User: The target is a DUF4258 domain-containing protein: MKFSNIIIEDKIKEKILTKHRVEAEEIKRVLLSNPLVLRAKYERYMAIGKDEIYLTIIFESKKDITSIITAYHSSEAQIKLYKKKKF
The starting nanobody, numbered sequentially along its chain, is: QVQLVESGGGSVQAGGSLRLSCAASGRTSSLYFAAWFRQAPGKERENVAVIRLRGGKAYYAESVKGRFTISRDNAKNTVYLQMNSLKPEDTAVYYCAAIGGGTRDFDDPNKYAYWGQGTQVTVSS

Computed backbone of the complex, before any changes:
Amino acid sequence: MKFSNIIIEDKIKEKILTKHRVEAEEIKRVLLSNPLVLRAKYERYMAIGKDEIYLTIIFESKKDITSIITAYHSSEAQIKLYKKKKF
Amino acid sequence: QVQLVESGGGSVQAGGSLRLSCAASGRTSSLYFAAWFRQAPGKERENVAVIRLRGGKAYYAESVKGRFTISRDNAKNTVYLQMNSLKPEDTAVYYCAAIGGGTRDFDDPNKYAYWGQGTQVTVSS
């Protein structure tokens, strides 16, 4: 999946930074790093990827727009899943 | 597994400084985050600072921002807490904690897999 139109609303960006200790630039870098993408319910997706550290990003994808819902540092289980599927 | 051992606690006058150390041993390459928590008598354990063990990015509780600095020396598998401008309100048992992955809530003690025994810091007025 390609991520060319990434939108993070300011309210969401602030919450992700303060609550989850994740910066918007890190989200963008991880999405561009060829992450493991899993489909959740409805139009929501989960990306697990690594730039400097592992992040898990929940997003919606509609009409070539990627809208970030939340992001957080990947759990050990999610890191293990990434390594198993990507390698 | 991982063992964590704190050192450097003690008594100091208000305005003074202390440096805490947390030495890690065992499977330390599996760790991604370390943190300092503290617990004053009669209070719940609270997060003081968190550090990414890769890259060294740090986050602080508002009550210590500008006074405390968390850092790491990956070659020594050691995390530090430099505490400056200490106040009587900083009196607590300080704990080192670590996890092998991330979490959605770094302030929740229950998210950390490994803990040290604690070191007492006492700040007198």

Model: None of these binders has been made or tested, so every structure and outcome is a prediction.

User: What happens in the first step, with nanobody mutations Y32P, Y59F and R104Y?

Model: Y32 in CDR1 rests against target Y54 and I79, Y59 in CDR2 hydrogen-bonds to the backbone of target R21, and R104 in CDR3 contacts target H20 and Y72. The combination is predicted to be very harmful, leaving no reliable binding pose. Losing the Y59 hydroxyl or straining CDR1 with proline could contribute. The starting design remains the running best.

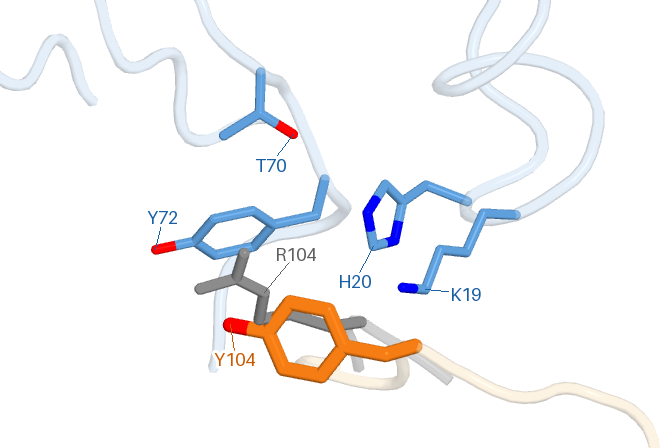
R104Y is shown with the old side chain in gray, the new one in orange, and target K19, H20, T70 and Y72 in blue. In every panel, a dashed line is a polar contact in that particular model; some don't hold up in repeat predictions, and the text doesn't count them.

User: What about K111E alone?

Model: K111, in CDR3, has no lasting contact with the target. Reversing its charge is predicted to be neutral. The glutamate makes no steady contact either, and although binder R52 loses its hydrogen bond to target H73, there is no evident net cost. The mutation is not kept.

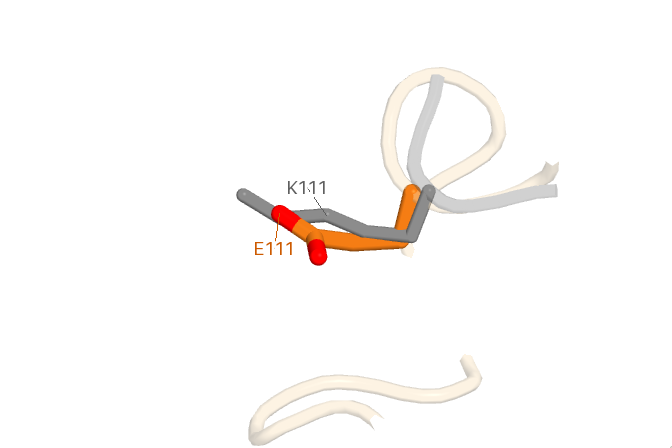
K111E is shown, with no target residue near enough to draw.

User: How do I99T, G101P and D107N fare?

Model: All lie in CDR3. I99 has no steady partner, G101 grazes target S74, S75, E76 and I79, and D107 forms a salt bridge with target R21. This step is predicted to be beneficial and becomes the running best.

P101 now sits against target E76, N107 hydrogen-bonds to the backbone of target T18, and T99 stays unengaged. Binder Y59 gains contacts with target L17 and E26, and binder D105 with target K19, while binder Y32 loses its packing. Proline may stiffen the loop in a useful shape, but the credit belongs to the set.

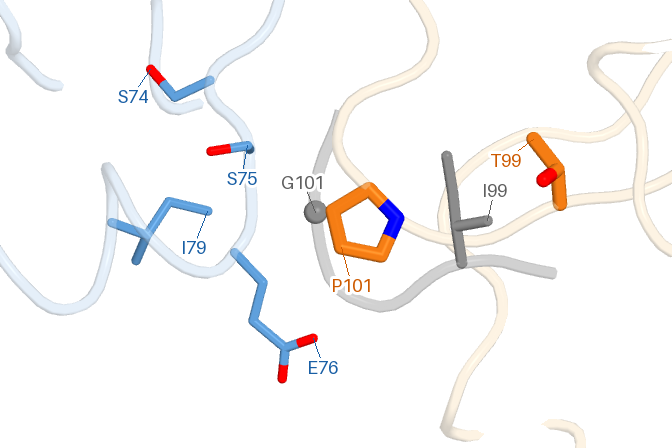
G101P and I99T are shown with target S74, S75, E76 and I79.

User: And K57R, Y59E and R104N?

Model: K57 in CDR2 pairs with target E23, Y59 contacts target L17, R21 and E26, and R104 bonds to target H20 and Y72. The effect is predicted to be strongly deleterious, and the binder cannot be placed with confidence. A glutamate near target E26 may be repelled, and asparagine may be too short to lie along target Y72.

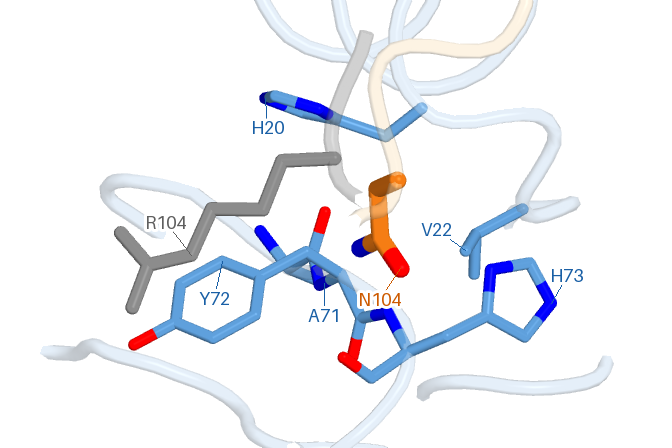
R104N is overlaid on the earlier design's pose, with target H20, V22, A71, Y72 and H73.

User: What do R54N, P101H and D105H do?

Model: R54 in CDR2 only brushes target E52, while P101 leans on target E76 and D105 on target K19. Together they are predicted to be very harmful. No dependable pose emerges, so contacts cannot explain the result, though a change in CDR3 shape is plausible.

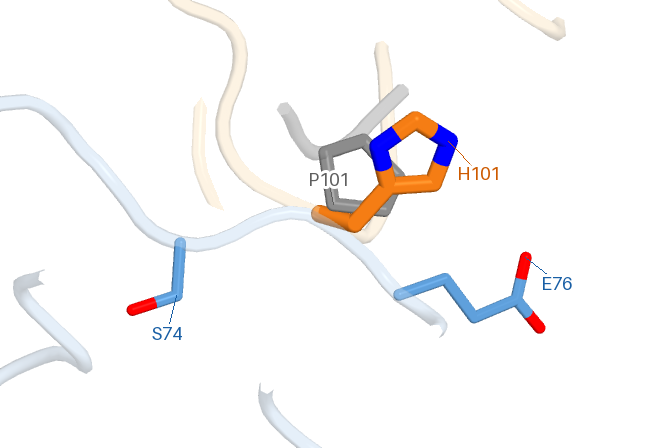
P101H is shown with target S74 and E76.

User: What if only R52S is made?

Model: Binder R52, in CDR2, forms salt bridges with target E26 and E52, hydrogen-bonds to target H73 and the R21 backbone, and lies against target I53. Serine here is predicted to be highly deleterious. It merely skims I53, and new hydrogen bonds from binder N47 and N107 to target R21 do not compensate. This acidic patch probably needs arginine's reach and positive charge.

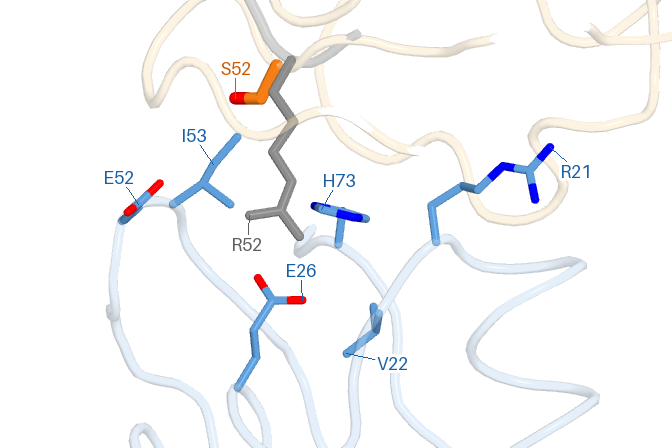
R52S is shown with target R21, V22, E26, E52, I53 and H73.

User: How about F33R, R52N and Y59V?

Model: F33 in CDR1 covers target I53 and H73, R52 bridges target E26 and E52, and Y59 lies on target L17 and R21. This step is predicted to be severely harmful, with no trustworthy pose. That fits a need for arginine at binder position 52, although removing the aromatic rings could also matter.

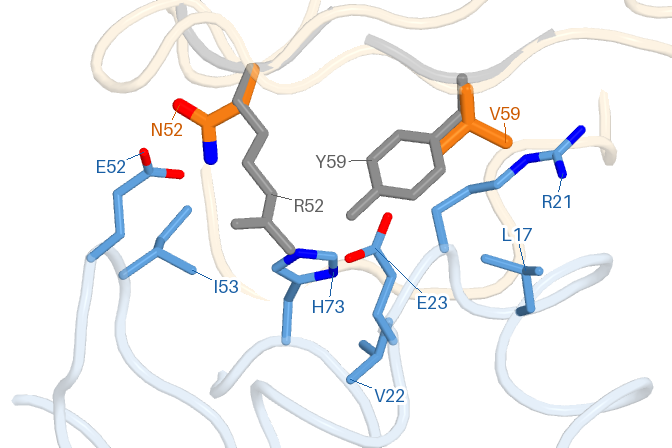
R52N and Y59V are overlaid on the earlier design's pose, with target L17, R21, V22, E23, E52, I53 and H73.

User: What does K57R do by itself?

Model: K57 touches target E26 and makes a salt bridge with target E23. The swap is predicted to be harmless but brings no gain, so lysine stays. Arginine keeps those contacts and adds a salt bridge to target E52, yet it approaches the positive target R29, and binder Y59 loses its bond to E26. These effects may cancel.

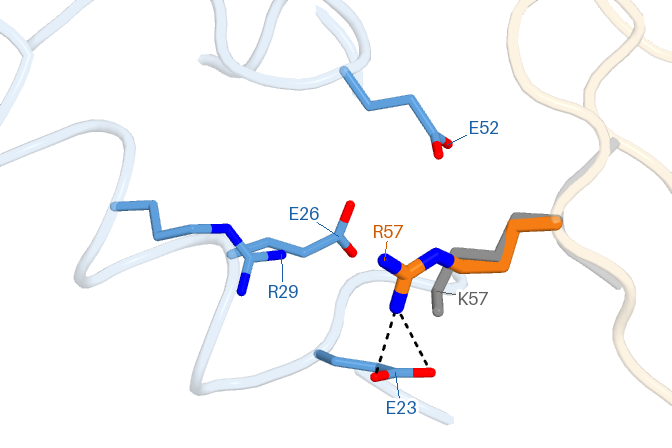
K57R is shown with target E23, E26, R29 and E52.

User: And G102A, R104H and D105S?

Model: In CDR3, G102 bonds backbone to backbone with target S74, R104 engages target H20 and Y72, and D105 meets target K19. The trio is predicted to be very deleterious, and its placement is uncertain. Alanine might crowd the close backbone approach that glycine allows, but its effect is not isolated.

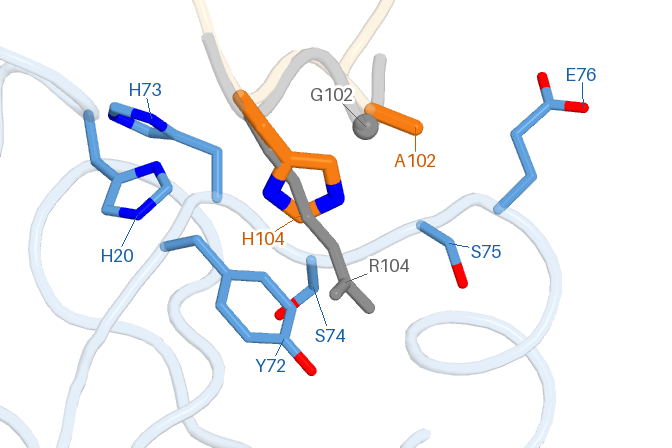
R104H and G102A are shown with target H20, Y72, H73, S74, S75 and E76.

User: What comes of Y32T, R54S and T103V?

Model: Y32 has no steady contact in the running best, R54 grazes target E52, and T103 in CDR3 grazes target H73. These mutations are predicted to be helpful, and all are carried forward.

T32 lightly touches target I53, S54 and V103 keep the same faint contacts, and binder Y59 loses its hydrogen bond to target E26. The contacts do not explain the gain, which may come from the shapes the loops prefer.

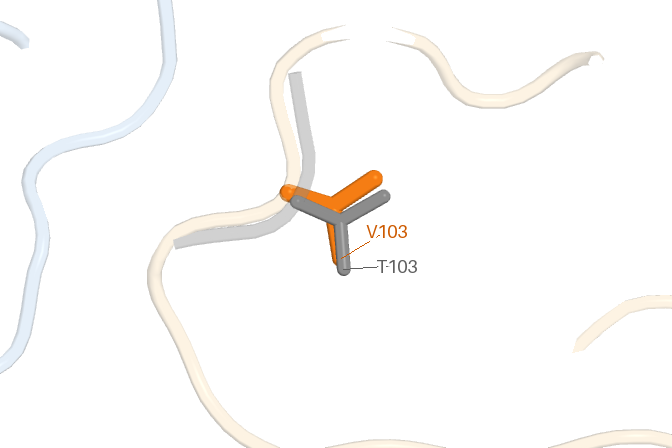
T103V is shown, with no target residue within drawing distance.

User: How do K57D, Y59R and V103G turn out?

Model: K57 pairs with target E23, Y59 rests on target L17 and R21, and V103 just reaches target H73. The result is predicted to be strongly harmful, without a credible pose. Aspartate would face the like-charged E23, which is one likely cost alongside the loss of the tyrosine.

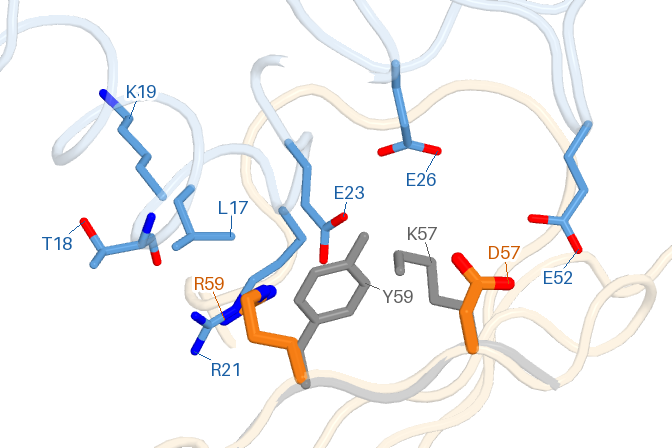
Y59R and K57D are overlaid on the earlier design's pose, with target L17, T18, K19, R21, E23, E26 and E52.

User: What about R52Y, Y59F and D105S?

Model: R52 forms salt bridges with target E26 and E52, Y59 bonds to the backbone of target R21, and D105 touches target K19. This combination is predicted to be highly deleterious.

Y52 preserves much of the arginine's hydrogen bonding and packing but cannot form salt bridges. F59 keeps its packing without the backbone bond, S105 only brushes target K19 and H20, and binder N107 lets go of target T18. Filling the same space is apparently insufficient when charge pairs and backbone bonds disappear.

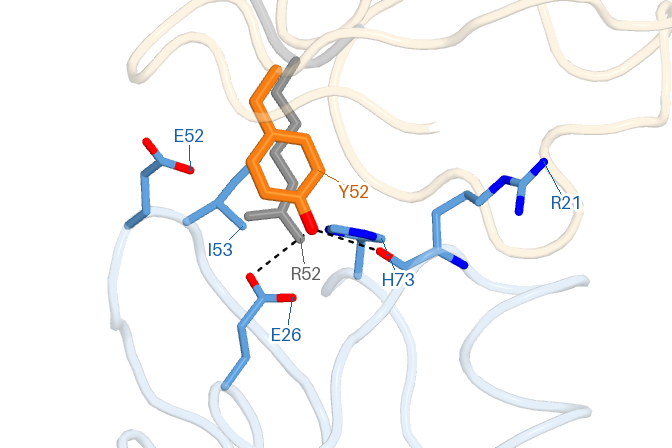
R52Y is shown with target R21, E26, E52, I53 and H73.

User: And F33W, G102Y and F106R?

Model: F33 sits on target I53 and H73, and G102 bonds to target S74. F106 in CDR3 nestles against target H20, R21 and H73 while its backbone bonds to that of target K19. The step is predicted to be very harmful, and no convincing complex forms. The larger rings may not fit, and arginine would bring positive charge beside target R21.

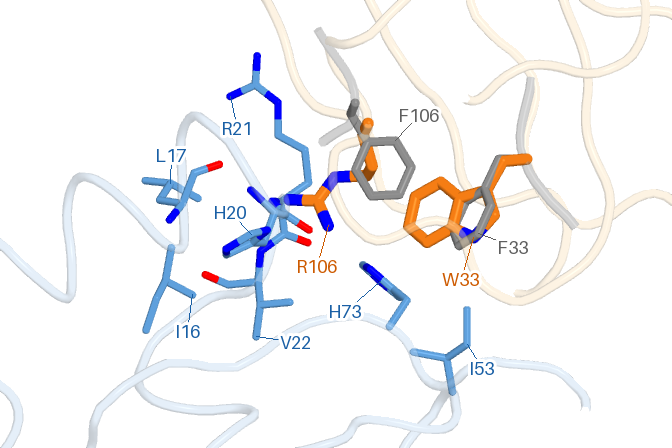
F106R and F33W are overlaid on the earlier design's pose, with target I16, L17, H20, R21, V22, I53 and H73.

User: What is the effect of D105Y alone?

Model: D105 lies against target K19. Tyrosine in its place is predicted to be strongly deleterious. The ring contacts both K19 and target H20, but binder N107 loses its bond to the backbone of target T18. The bulk may shift the loop, or a negative charge near K19 may be worth more than extra packing.

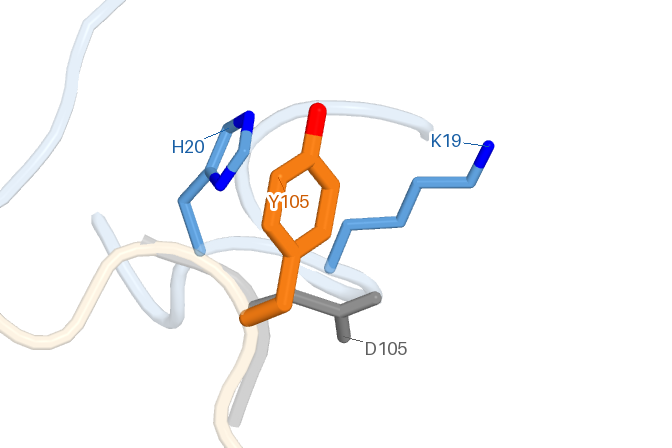
D105Y is shown with target K19 and H20.

User: What does K111E do on the current running best?

Model: K111 still has no steady partner on the target. Here the mutation is predicted to be beneficial, and it joins the running best. E111 makes no lasting contact either, so the interface offers no explanation. Since the same mutation is neutral in the starting design, its effect may depend on the surrounding sequence.

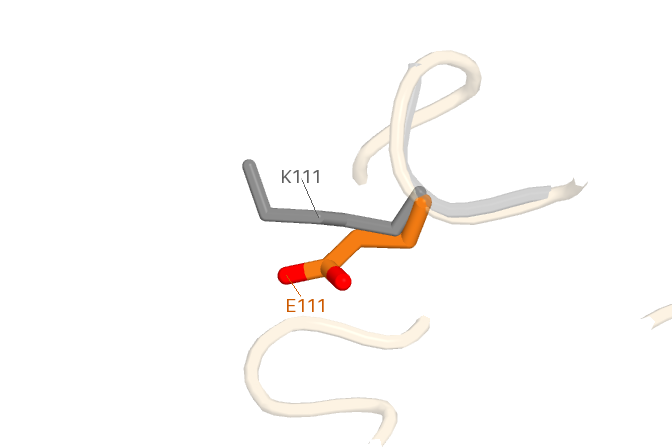
K111E is shown, with no target residue close enough to appear.

User: How about Y59E, R104L and D105W?

Model: Y59 contacts target L17 and R21, R104 bonds to target H20 and Y72, and D105 meets target K19. Replacing them is predicted to be severely harmful, leaving the pose unresolved. Leucine's side chain cannot hydrogen-bond to Y72, and tryptophan may share tyrosine's drawback at position 105, but the causes cannot be separated.

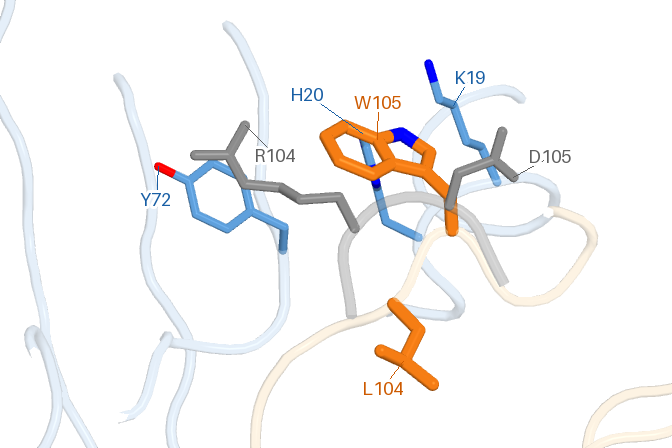
D105W and R104L are overlaid on the earlier design's pose, with target K19, H20 and Y72.

User: What happens with R52G, V103Q and F106L?

Model: R52 pairs with target E26 and contacts target R21, I53 and H73. V103 skims H73, and F106 rests on target H20, R21 and H73. The set is predicted to be very deleterious, with no reliable placement. Given the R52S result, losing arginine could be enough, so this says little about the other mutations.

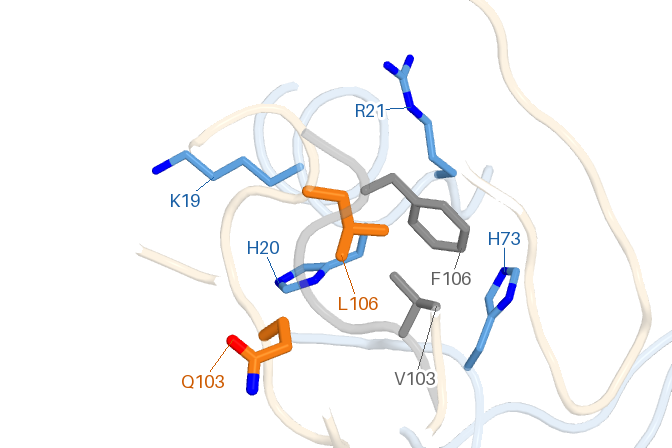
F106L and V103Q are shown with target K19, H20, R21 and H73.

User: And F33Y, Y59F and N107D?

Model: F33 covers target I53 and H73, while Y59 and N107 bond to the target backbone at R21 and T18, respectively. This step is predicted to be highly harmful.

Y33 adds a hydrogen bond to H73, D107 regains its salt bridge with R21, and binder N47 also bonds to R21. However, positions 59 and 107 no longer bond to the target backbone, which may outweigh those gains.

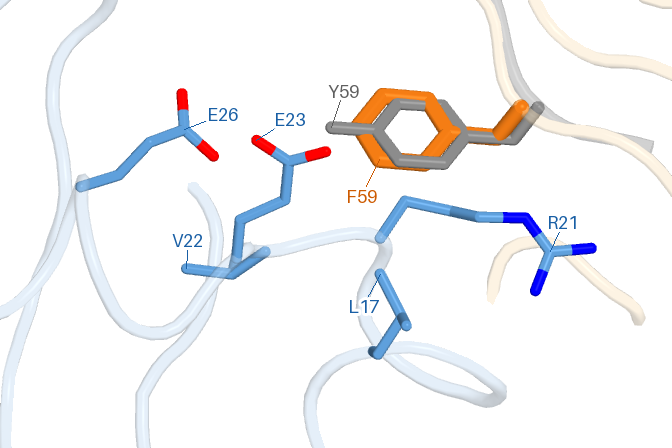
Y59F is shown with target L17, R21, V22, E23 and E26.

User: Which design is best overall?

Model: It carries Y32T, R54S, I99T, G101P, T103V, D107N and K111E, and is predicted to be far better than the start, with a confidently modelled interface. Its sequence is: QVQLVESGGGSVQAGGSLRLSCAASGRTSSLTFAAWFRQAPGKERENVAVIRLSGGKAYYAESVKGRFTISRDNAKNTVYLQMNSLKPEDTAVYYCAATGPGVRDFNDPNEYAYWGQGTQVTVSS

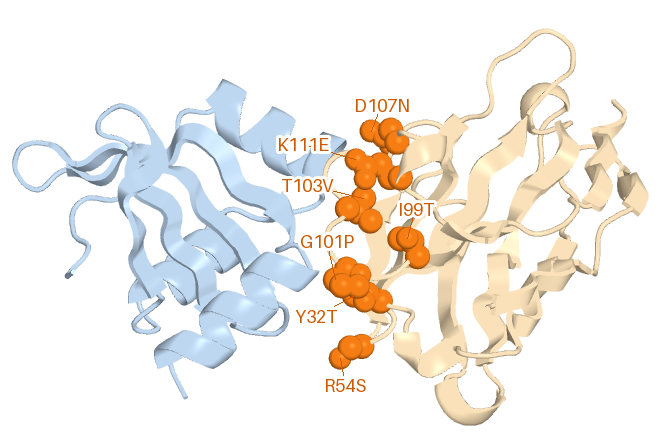
The whole final complex is shown with the target in pale blue, the binder in pale orange, and side chains that differ from the start as orange spheres.

User: What does this target want from a binder?

Model: The predictions favor positive charge in CDR2, facing target E23 and E26. Arginine at binder position 52 has the clearest support, while position 57 accepts lysine or arginine. They also favor aromatic rings, with binder F33 on target I53 and H73, binder F106 on target H20, R21 and H73, and binder Y59 on target L17 and R21, its hydroxyl available to the R21 backbone.

In CDR3, the favored pattern is P101 against target E76, G102 close to the backbone of target S74, R104 along target Y72, a small acidic D105 beside target K19, and N107 bonding to the backbone of target T18. Apart from D105, these preferences and those for the aromatic rings rest on combined mutations and are less certain.

The predictions argue against shortening binder R52, placing a bulky ring at 105, turning acidic side chains toward the target's glutamates, or giving up bonds to its backbone. There appears to be more room for change at binder positions 32, 54, 99, 103 and 111, which touch the target lightly or not at all.